Designing a nanobody against a putative immunity protein from Micrococcales

The target, a putative immunity protein or possibly one domain of it, has this sequence: MPILPRERDPRLITIRRGGTLTDEHHVLLARWALTCAEHVLPLFARESDDDRPAEALRVGHAWTRSEATMRDAHNAAFQANAAGRGLSDPARFAALSAGQAVAVA

The starting design is a 121-residue nanobody: QVQLVESGGGLVQAGGSLRLSCAASGFTVSNYYSWWYRQAPGKEREWVAAISKRVGYPWYADSVKGRFTISRDNAKNTVYLQMNSLKPEDTAVYYCNVRSRRGYGPLREYWGQGTQVTVSA

The predicted pose of the binder on its target:
Amino acid sequence: MPILPRERDPRLITIRRGGTLTDEHHVLLARWALTCAEHVLPLFARESDDDRPAEALRVGHAWTRSEATMRDAHNAAFQANAAGRGLSDPARFAALSAGQAVAVA
Amino acid sequence: QVQLVESGGGLVQAGGSLRLSCAASGFTVSNYYSWWYRQAPGKEREWVAAISKRVGYPWYADSVKGRFTISRDNAKNTVYLQMNSLKPEDTAVYYCNVRSRRGYGPLREYWGQGTQVTVSA
């Protein structure tokens, strides 16, 4: 019995990286991830007033509209991940979720 | 003296609209995450909508998404909740709440007194 399979589904890997993820589906995946992160953001906001997770969501949506670059999105992801430092697990994971959602770009 | 005062509640027919206001005094509301909560009789208080501080990013509970809009007027130091397409299930006391945390210190939290919203069938 395998303990933990590590294979990545090629449907989640962009075509330029050897998968089958089209640009159109890449945007849809990002919108889905941003919606998921939005759902849990209140857990972060209960413990912190850091705007970086909210900024990451804004930048992520801007990227899906071609109004922000991939560099902007990855920069915002890094900042959102840092905002979770020192918080309880629910709040920390909510910040990381915002960071991972915008990193889908 | 720090104070939050809700207003704009009342009785409205299903399908109607109301706009709630949360006027802040003694502090600058845009320096805080702002929240609307509600509590129906016999139920626990639940969050409804929130807006982040400087970025002003809004987010909503699933039960109100698409019907309610949170906003902030910094010049009036006031947070609003526009409630459209109201349902009897929206009947509750609505509370304004703000939260702020400075560095690694404790989270500071302030509540308003609440305003009653009643939606008749």

All structures and binding outcomes here are computed, and none has been measured. Numbering runs sequentially along each chain, without an antibody scheme.

The nanobody sits across two target helices and the acidic loop between them, S48 to D50. Its CDR1 and framework lie against target P42 and A45, CDR2 reaches from the loop onto both helices, and CDR3 meets target R46, E47 and D49. Every substitution is in the binder, and each variant is compared with the parent sequence, the best design so far.

Problem: Binder V55 in CDR2 lies against target D51 and E55, while R99 in CDR3 grazes target A45, R46 and D49. Does V55→I/R99→K leave the target more firmly bound?

Solution: No, predicted binding is about the same, and the parent stays. The longer I55 adds contact with target A54, while K99 makes no lasting contact.

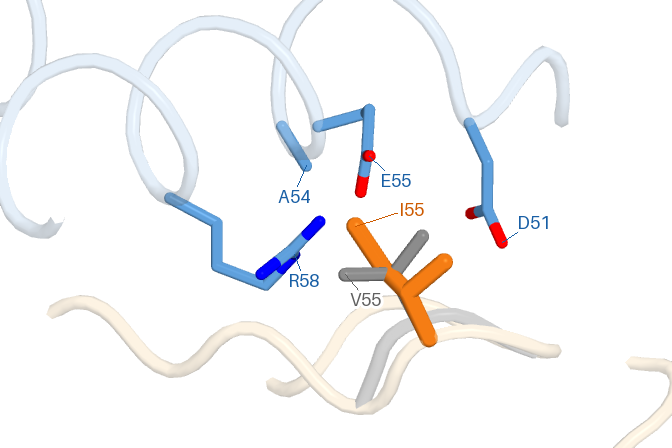
V55→I beside target D51, A54 and E55, with old side chains gray, new ones orange and target residues blue. Throughout, dashed lines are the polar contacts of just the one model drawn; a bond that most other predictions lack is treated as absent in the text.

Problem: Binder R101 in CDR3 hydrogen-bonds to the backbone of target E47 and, through its own backbone, to D49. R99 is peripheral. Does R99→W/R101→Y reduce affinity?

Solution: Yes, predicted affinity falls sharply, and no reliable complex emerges. Two bulky rings may fit poorly beside the target loop.

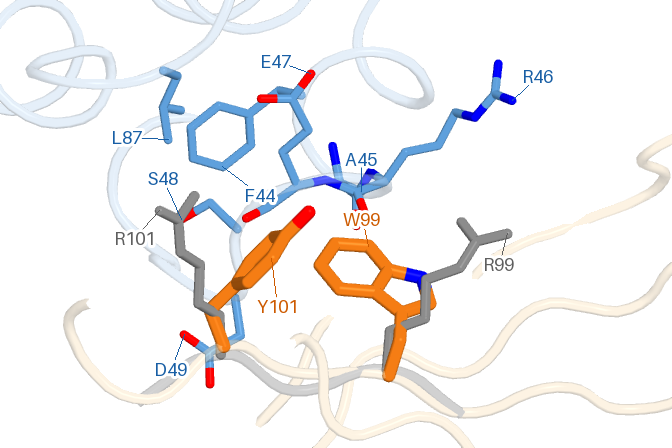
R99→W/R101→Y overlaid on the parent's pose, near target R46, E47 and D49.

Problem: Binder N31 in CDR1 has no stable contact, V55 meets target D51 and E55, and R101 bonds to target E47 and D49. True or false: N31→K/V55→I/R101→M binds less well than the parent.

Solution: True, it is predicted to bind less well. Its placement is uncertain, so contacts cannot identify the cause.

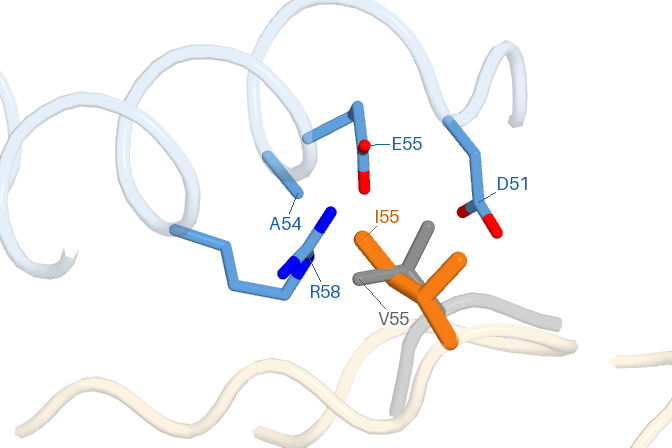
V55→I near target D51, A54 and E55.

Problem: Binder Y57 in CDR2 hydrogen-bonds to target E38 and H61 and rests against A54, L57 and R58. R101 holds target E47 and D49. Is Y57→H/R101→P a gain or a loss?

Solution: Seemingly a loss in predicted binding, with no dependable pose. Histidine has less reach than tyrosine, and proline lacks a backbone NH to donate, so either could contribute.

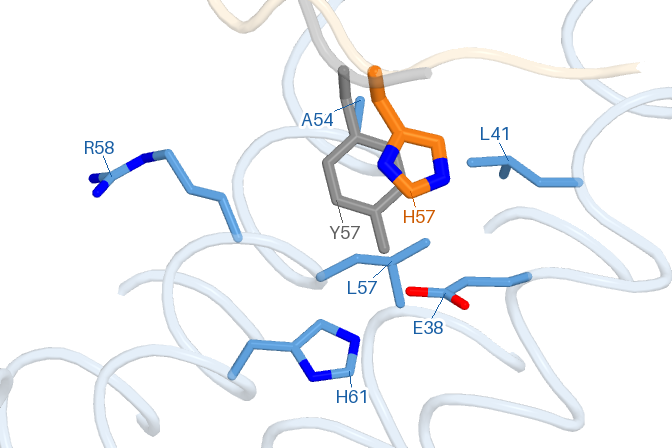
Y57→H among target E38, L57, R58 and H61.

Problem: Binder Y33 in CDR1 covers target A45, D49 and D50, bonding to the D50 backbone. V55 meets target D51 and E55, and Y57 spans target E38 to H61. Would Y33→K/V55→N/Y57→H leave binding unaffected?

Solution: No, predicted binding drops, and the pose is unresolved. Three more polar side chains probably give up useful nonpolar contact.

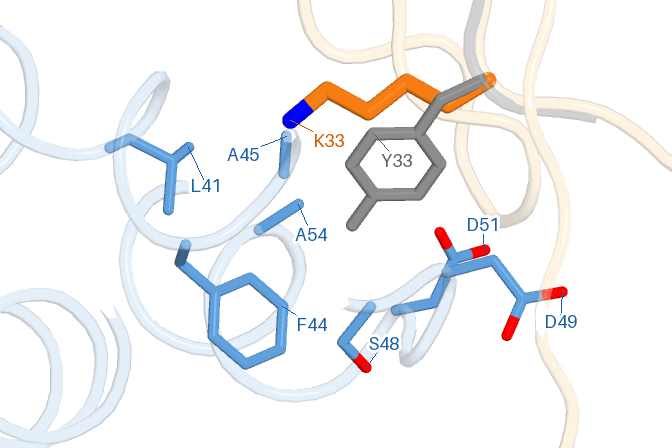
Y33→K overlaid on the parent's pose, near target A45, D49 and D51.

Problem: Binder S52 in CDR2 brushes target D51 and A54, R101 bonds to target E47 and D49, and Y104 in CDR3 has no regular contact. Does S52→M/R101→N/Y104→W grip the target more firmly?

Solution: No, less firmly in the prediction, and without a trustworthy pose. Methionine may crowd the space that serine occupies, though this is not tested alone.

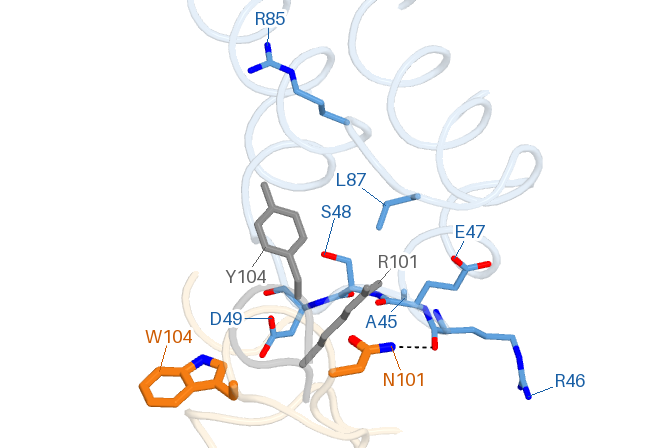
R101→N and Y104→W near target R46, E47 and D49.

Problem: Binder Y57 bonds to target E38 and H61, W59 in CDR2 covers target L41 and P42, and S100 in CDR3 hydrogen-bonds to target D49. Does Y57→D/W59→E/S100→N lower affinity?

Solution: Yes, modelled affinity falls greatly, with no convincing placement. Two carboxylates replace rings that covered nonpolar surface, and target E38 probably repels them.

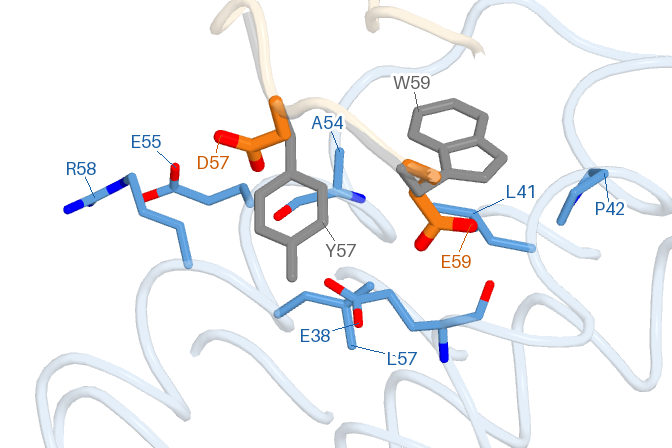
Y57→D/W59→E overlaid on the parent's pose, near target E38, L41 and P42.

Problem: Binder V55 touches target D51 and E55, Y57 bridges the helices, and R99 skims target R46 and its neighbours. True or false: V55→L/Y57→K/R99→Y weakens binding.

Solution: True, it is predicted to bind far less well, and its position is unclear. Lysine might seem suited to target E38, but it lacks a flat ring and could be repelled by target R58.

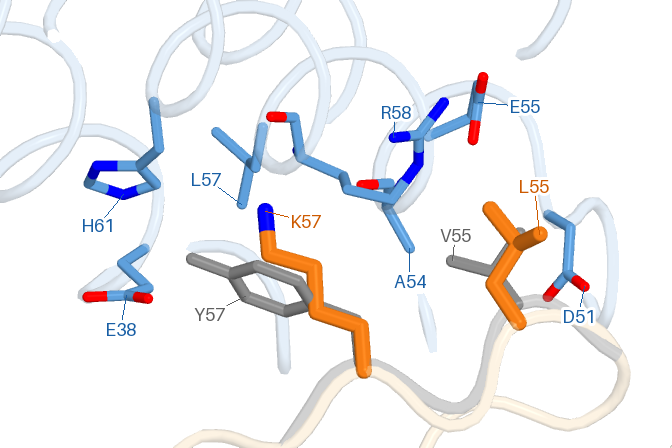
V55→L/Y57→K overlaid on the parent's pose, near target E38, E55 and R58.

Problem: Binder K53 in CDR2 forms a salt bridge with target D49 and hydrogen bonds with D49 and D51. N31 has no steady partner, and V55 meets target D51 and E55. Is N31→K/K53→M/V55→I a gain or a loss?

Solution: A predicted gain, and this becomes the parent sequence. M53 has no lasting contact, K31 grazes target D49, and I55 lies on target A54 and E55. Binder R54 trades its backbone hydrogen bond to target D51 for a salt bridge. Removing K53 may let CDR2 settle differently, although no substitution is isolated.

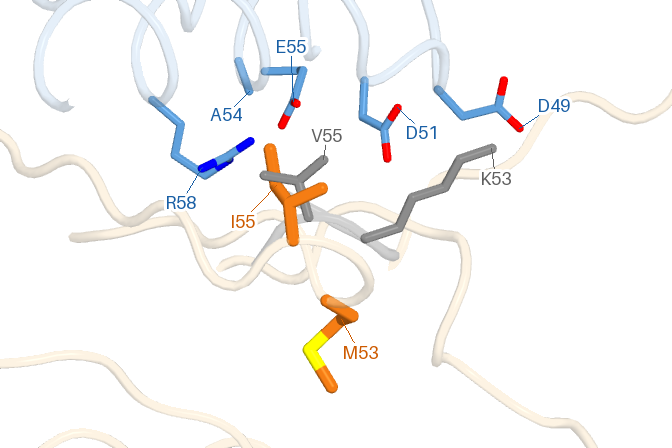
K53→M and V55→I near target D49, D51, A54 and E55.

Problem: Binder Y33 now covers target A45 and D49 to D51, W59 covers target L41, P42 and A45, and S100 brushes target D49. Would Y33→N/W59→F/S100→P leave binding unchanged?

Solution: No, computed binding declines. N33 bonds to the target D49 backbone but loses the ring's packing, F59 keeps only target A45, and P100 still brushes D49. Lost nonpolar coverage apparently outweighs a new salt bridge from binder R99 to target D49.

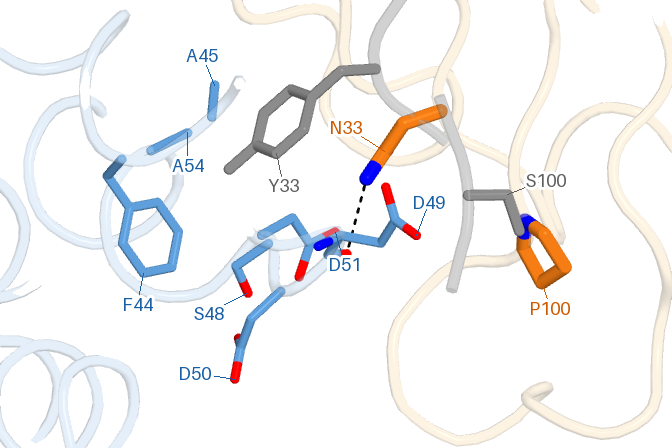
Y33→N and S100→P near target A45, D49 and D50.

Problem: Binder Y33 also hydrogen-bonds to the target D50 backbone, R99 rests on target R46, and S100 brushes target D49. Does Y33→I/R99→K/S100→T hold the target more firmly?

Solution: Yes, much more firmly in the prediction, making it the new parent. I33 only skims target A45 and the loop, while K99 and T100 keep their predecessors' contacts. Binder W59 takes over packing on target E38 from Y57. The contacts do not explain so large a gain.

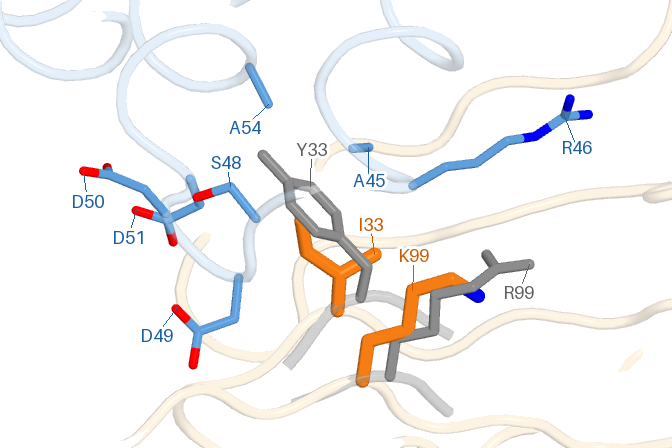
Y33→I and R99→K near target A45, R46 and D49.

Problem: Neither binder M53 nor G105 in CDR3 touches the target consistently. Does M53→R/G105→D reduce affinity?

Solution: Yes, expected affinity drops steeply. R53 bonds to target D49 and D51 much as K53 did, but binder R54 loses its salt bridge and S52 its hydrogen bond to target D51. A cation at 53 may favor a poorer CDR2 arrangement. D105 makes no stable contact, but could disturb CDR3.

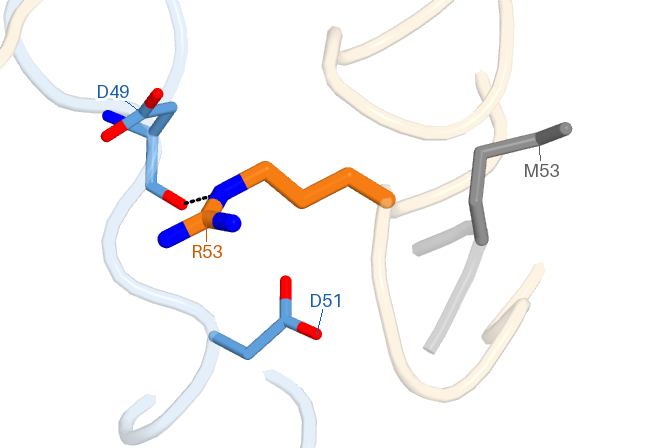
M53→R beside target D49 and D51.

Problem: Binder S52 now hydrogen-bonds to target D51, and R101 still bonds to target E47 and D49. True or false: S52→T/R101→M binds less well than the parent.

Solution: False; it is predicted to bind better and becomes the parent. T52 only brushes target D51 and A54. M101 keeps the backbone bond and lies along target S48 and D49, while binder K31 gains a salt bridge to D49. A closer fit around the loop may be responsible. R101→M also appeared in an earlier losing variant, so context seems to matter.

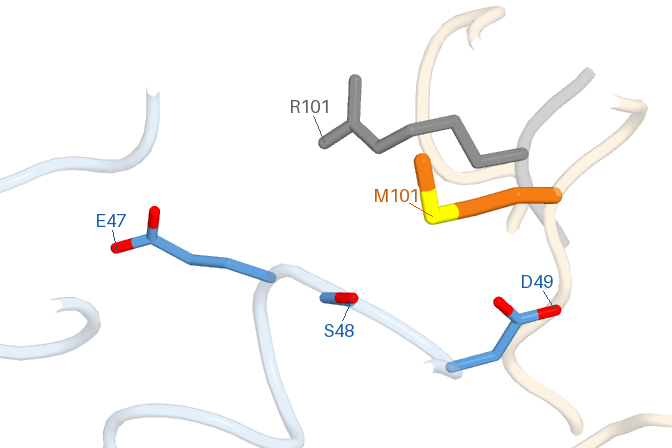
R101→M beside target E47, S48 and D49.

Problem: Binder K31 pairs with target D49, Y57 bonds to target E38 and covers both helices, and L107 in CDR3 rests on target E47 and S48. Is K31→N/Y57→M/L107→Q a gain or a loss?

Solution: A large predicted loss, with no reliable pose. Giving up a charge, a ring and a nonpolar contact together probably loosens several parts of the interface.

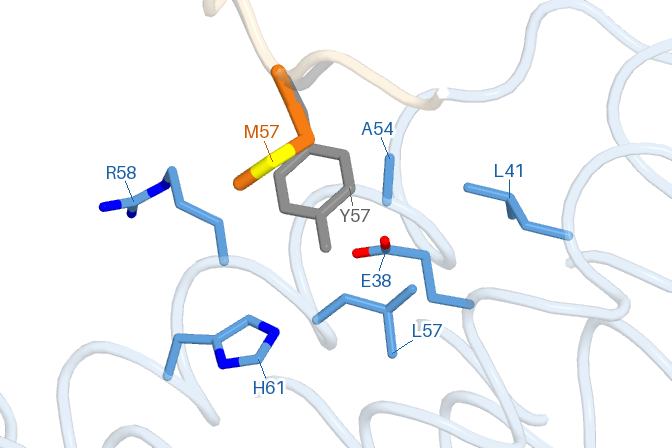
Y57→M overlaid on the parent's pose, near target E38, L41 and L57.

Problem: Binder I33 lies on target A45 and D49, T100 hydrogen-bonds to target D49, and Y57 spans the helices. Would I33→T/Y57→P/T100→F leave binding unaffected?

Solution: No, modelled binding falls sharply, and the placement is uncertain. Proline cannot fill tyrosine's space, and phenylalanine has no hydroxyl for target D49, both plausible costs.

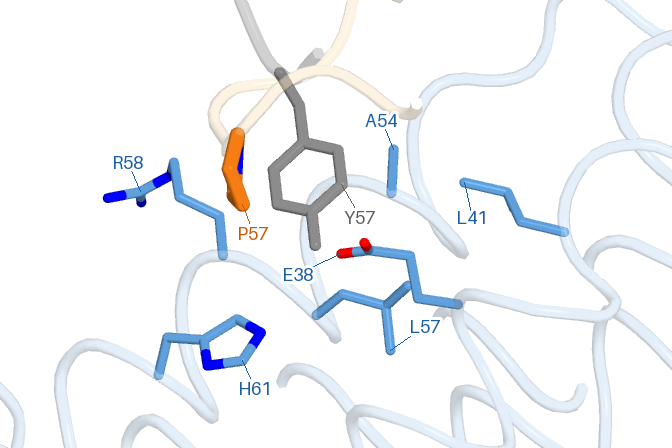
Y57→P overlaid on the parent's pose, near target E38, L57 and H61.

Problem: Binder Y57 bonds to target E38, M101 lies along target S48 and D49, and L107 meets target E47 and S48. Does Y57→I/M101→N/L107→H bind more firmly?

Solution: No, far less firmly by prediction, with no settled pose. Isoleucine lacks tyrosine's reach and hydroxyl, and the two polar replacements may cover the loop less well.

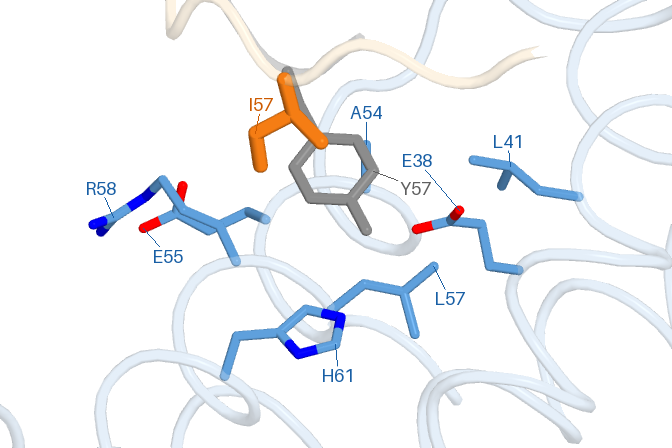
Y57→I overlaid on the parent's pose, near target E38, A54 and L57.

Problem: Binder I55 touches target D51, A54 and E55, K99 touches target R46, and M101 covers target S48 and D49. Does I55→V/K99→R/M101→R, restoring three starting residues, reduce affinity?

Solution: Yes, predicted affinity falls greatly. V55 loses target A54, R99 keeps target R46, and R101 retains only the backbone bond to target D49. Thinner packing is a likely cause, though the three share the result.

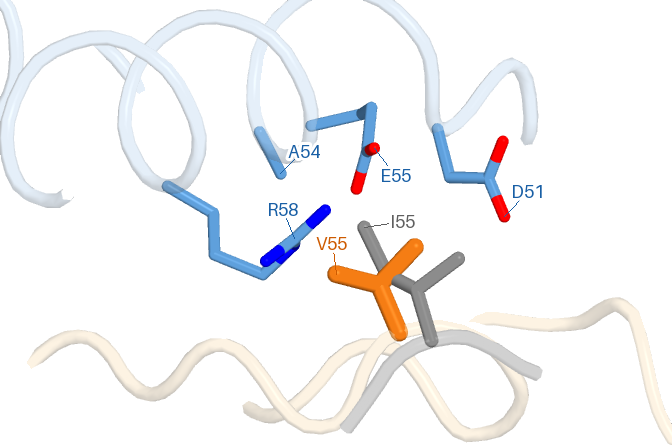
I55→V near target D51, A54 and E55.

Problem: Binder Y57 hydrogen-bonds to target E38 and reaches H61, while L107 rests on target E47 and S48. True or false: Y57→F/L107→N weakens binding.

Solution: True, it is expected to bind much less well. F57 keeps most of the packing but loses the hydrogen bond and target H61. N107 has no lasting contact, and binder K31 loses its salt bridge. The hydroxyl, the leucine or both probably matter.

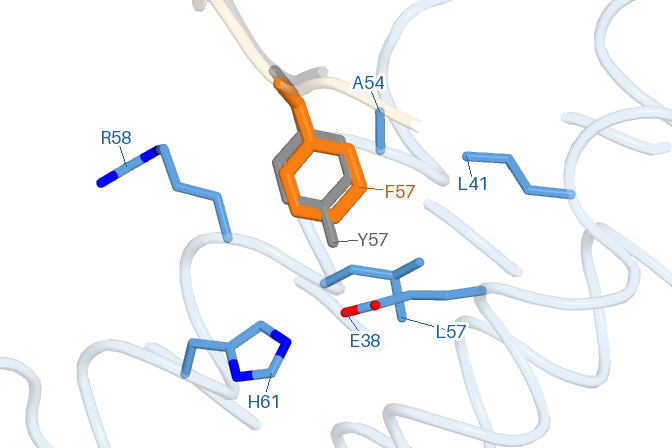
Y57→F among target E38, L41, L57 and H61.

Problem: Binder I55 covers target D51, A54 and E55, and W59 covers target E38, L41, P42 and A45. Is I55→T/W59→Y a gain or a loss?

Solution: A large computed loss, without a dependable pose. Both replacements are smaller and more polar, which probably leaves the helices less well covered.

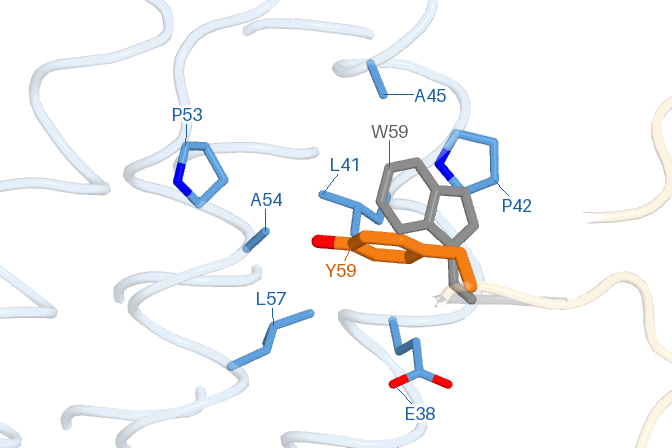
W59→Y overlaid on the parent's pose, near target E38, L41, P42 and A45.

The best design carries N31→K/Y33→I/S52→T/K53→M/V55→I/R99→K/S100→T/R101→M. It has a confidently modelled interface and is predicted to bind far better than the start: QVQLVESGGGLVQAGGSLRLSCAASGFTVSKYISWWYRQAPGKEREWVAAITMRIGYPWYADSVKGRFTISRDNAKNTVYLQMNSLKPEDTAVYYCNVKTMRGYGPLREYWGQGTQVTVSA

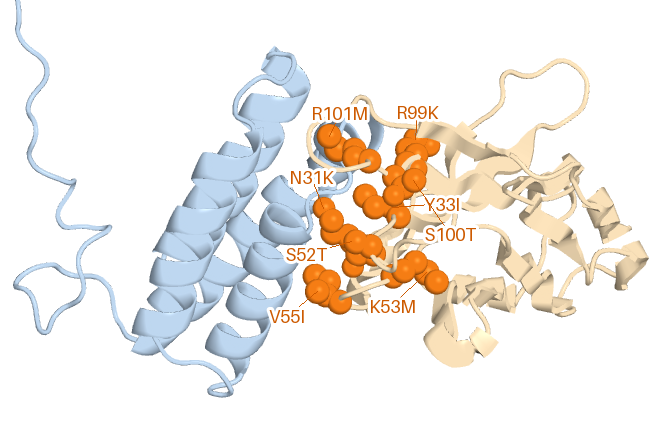
The final complex, with the target pale blue, the binder pale orange and changed side chains as orange spheres.

On the target's helices, the predictions favor broad aromatic coverage. Binder Y57 lies between them with a hydrogen bond to target E38, W59 covers target L41, P42 and A45, and W35 and W47 add contact at target P42. Every variant replacing Y57 or W59 fares worse, though always alongside other substitutions. Binder I55 extends the nonpolar contact to target A54.

Around the acidic loop, they favor selective polar contacts within nonpolar packing. Binder K31 supplies a salt bridge to target D49, and T100 and the M101 backbone supply hydrogen bonds. Binder I33, M101 and L107 cover the surrounding surface, while K99 rests on target R46. The predictions discourage acidic or smaller residues at binder 57 and 59, polar residues at 107, and a positive charge at 53, where attractive bonds to target D49 accompany weaker designs. Since the substitutions come in groups, these preferences are best read as a combination.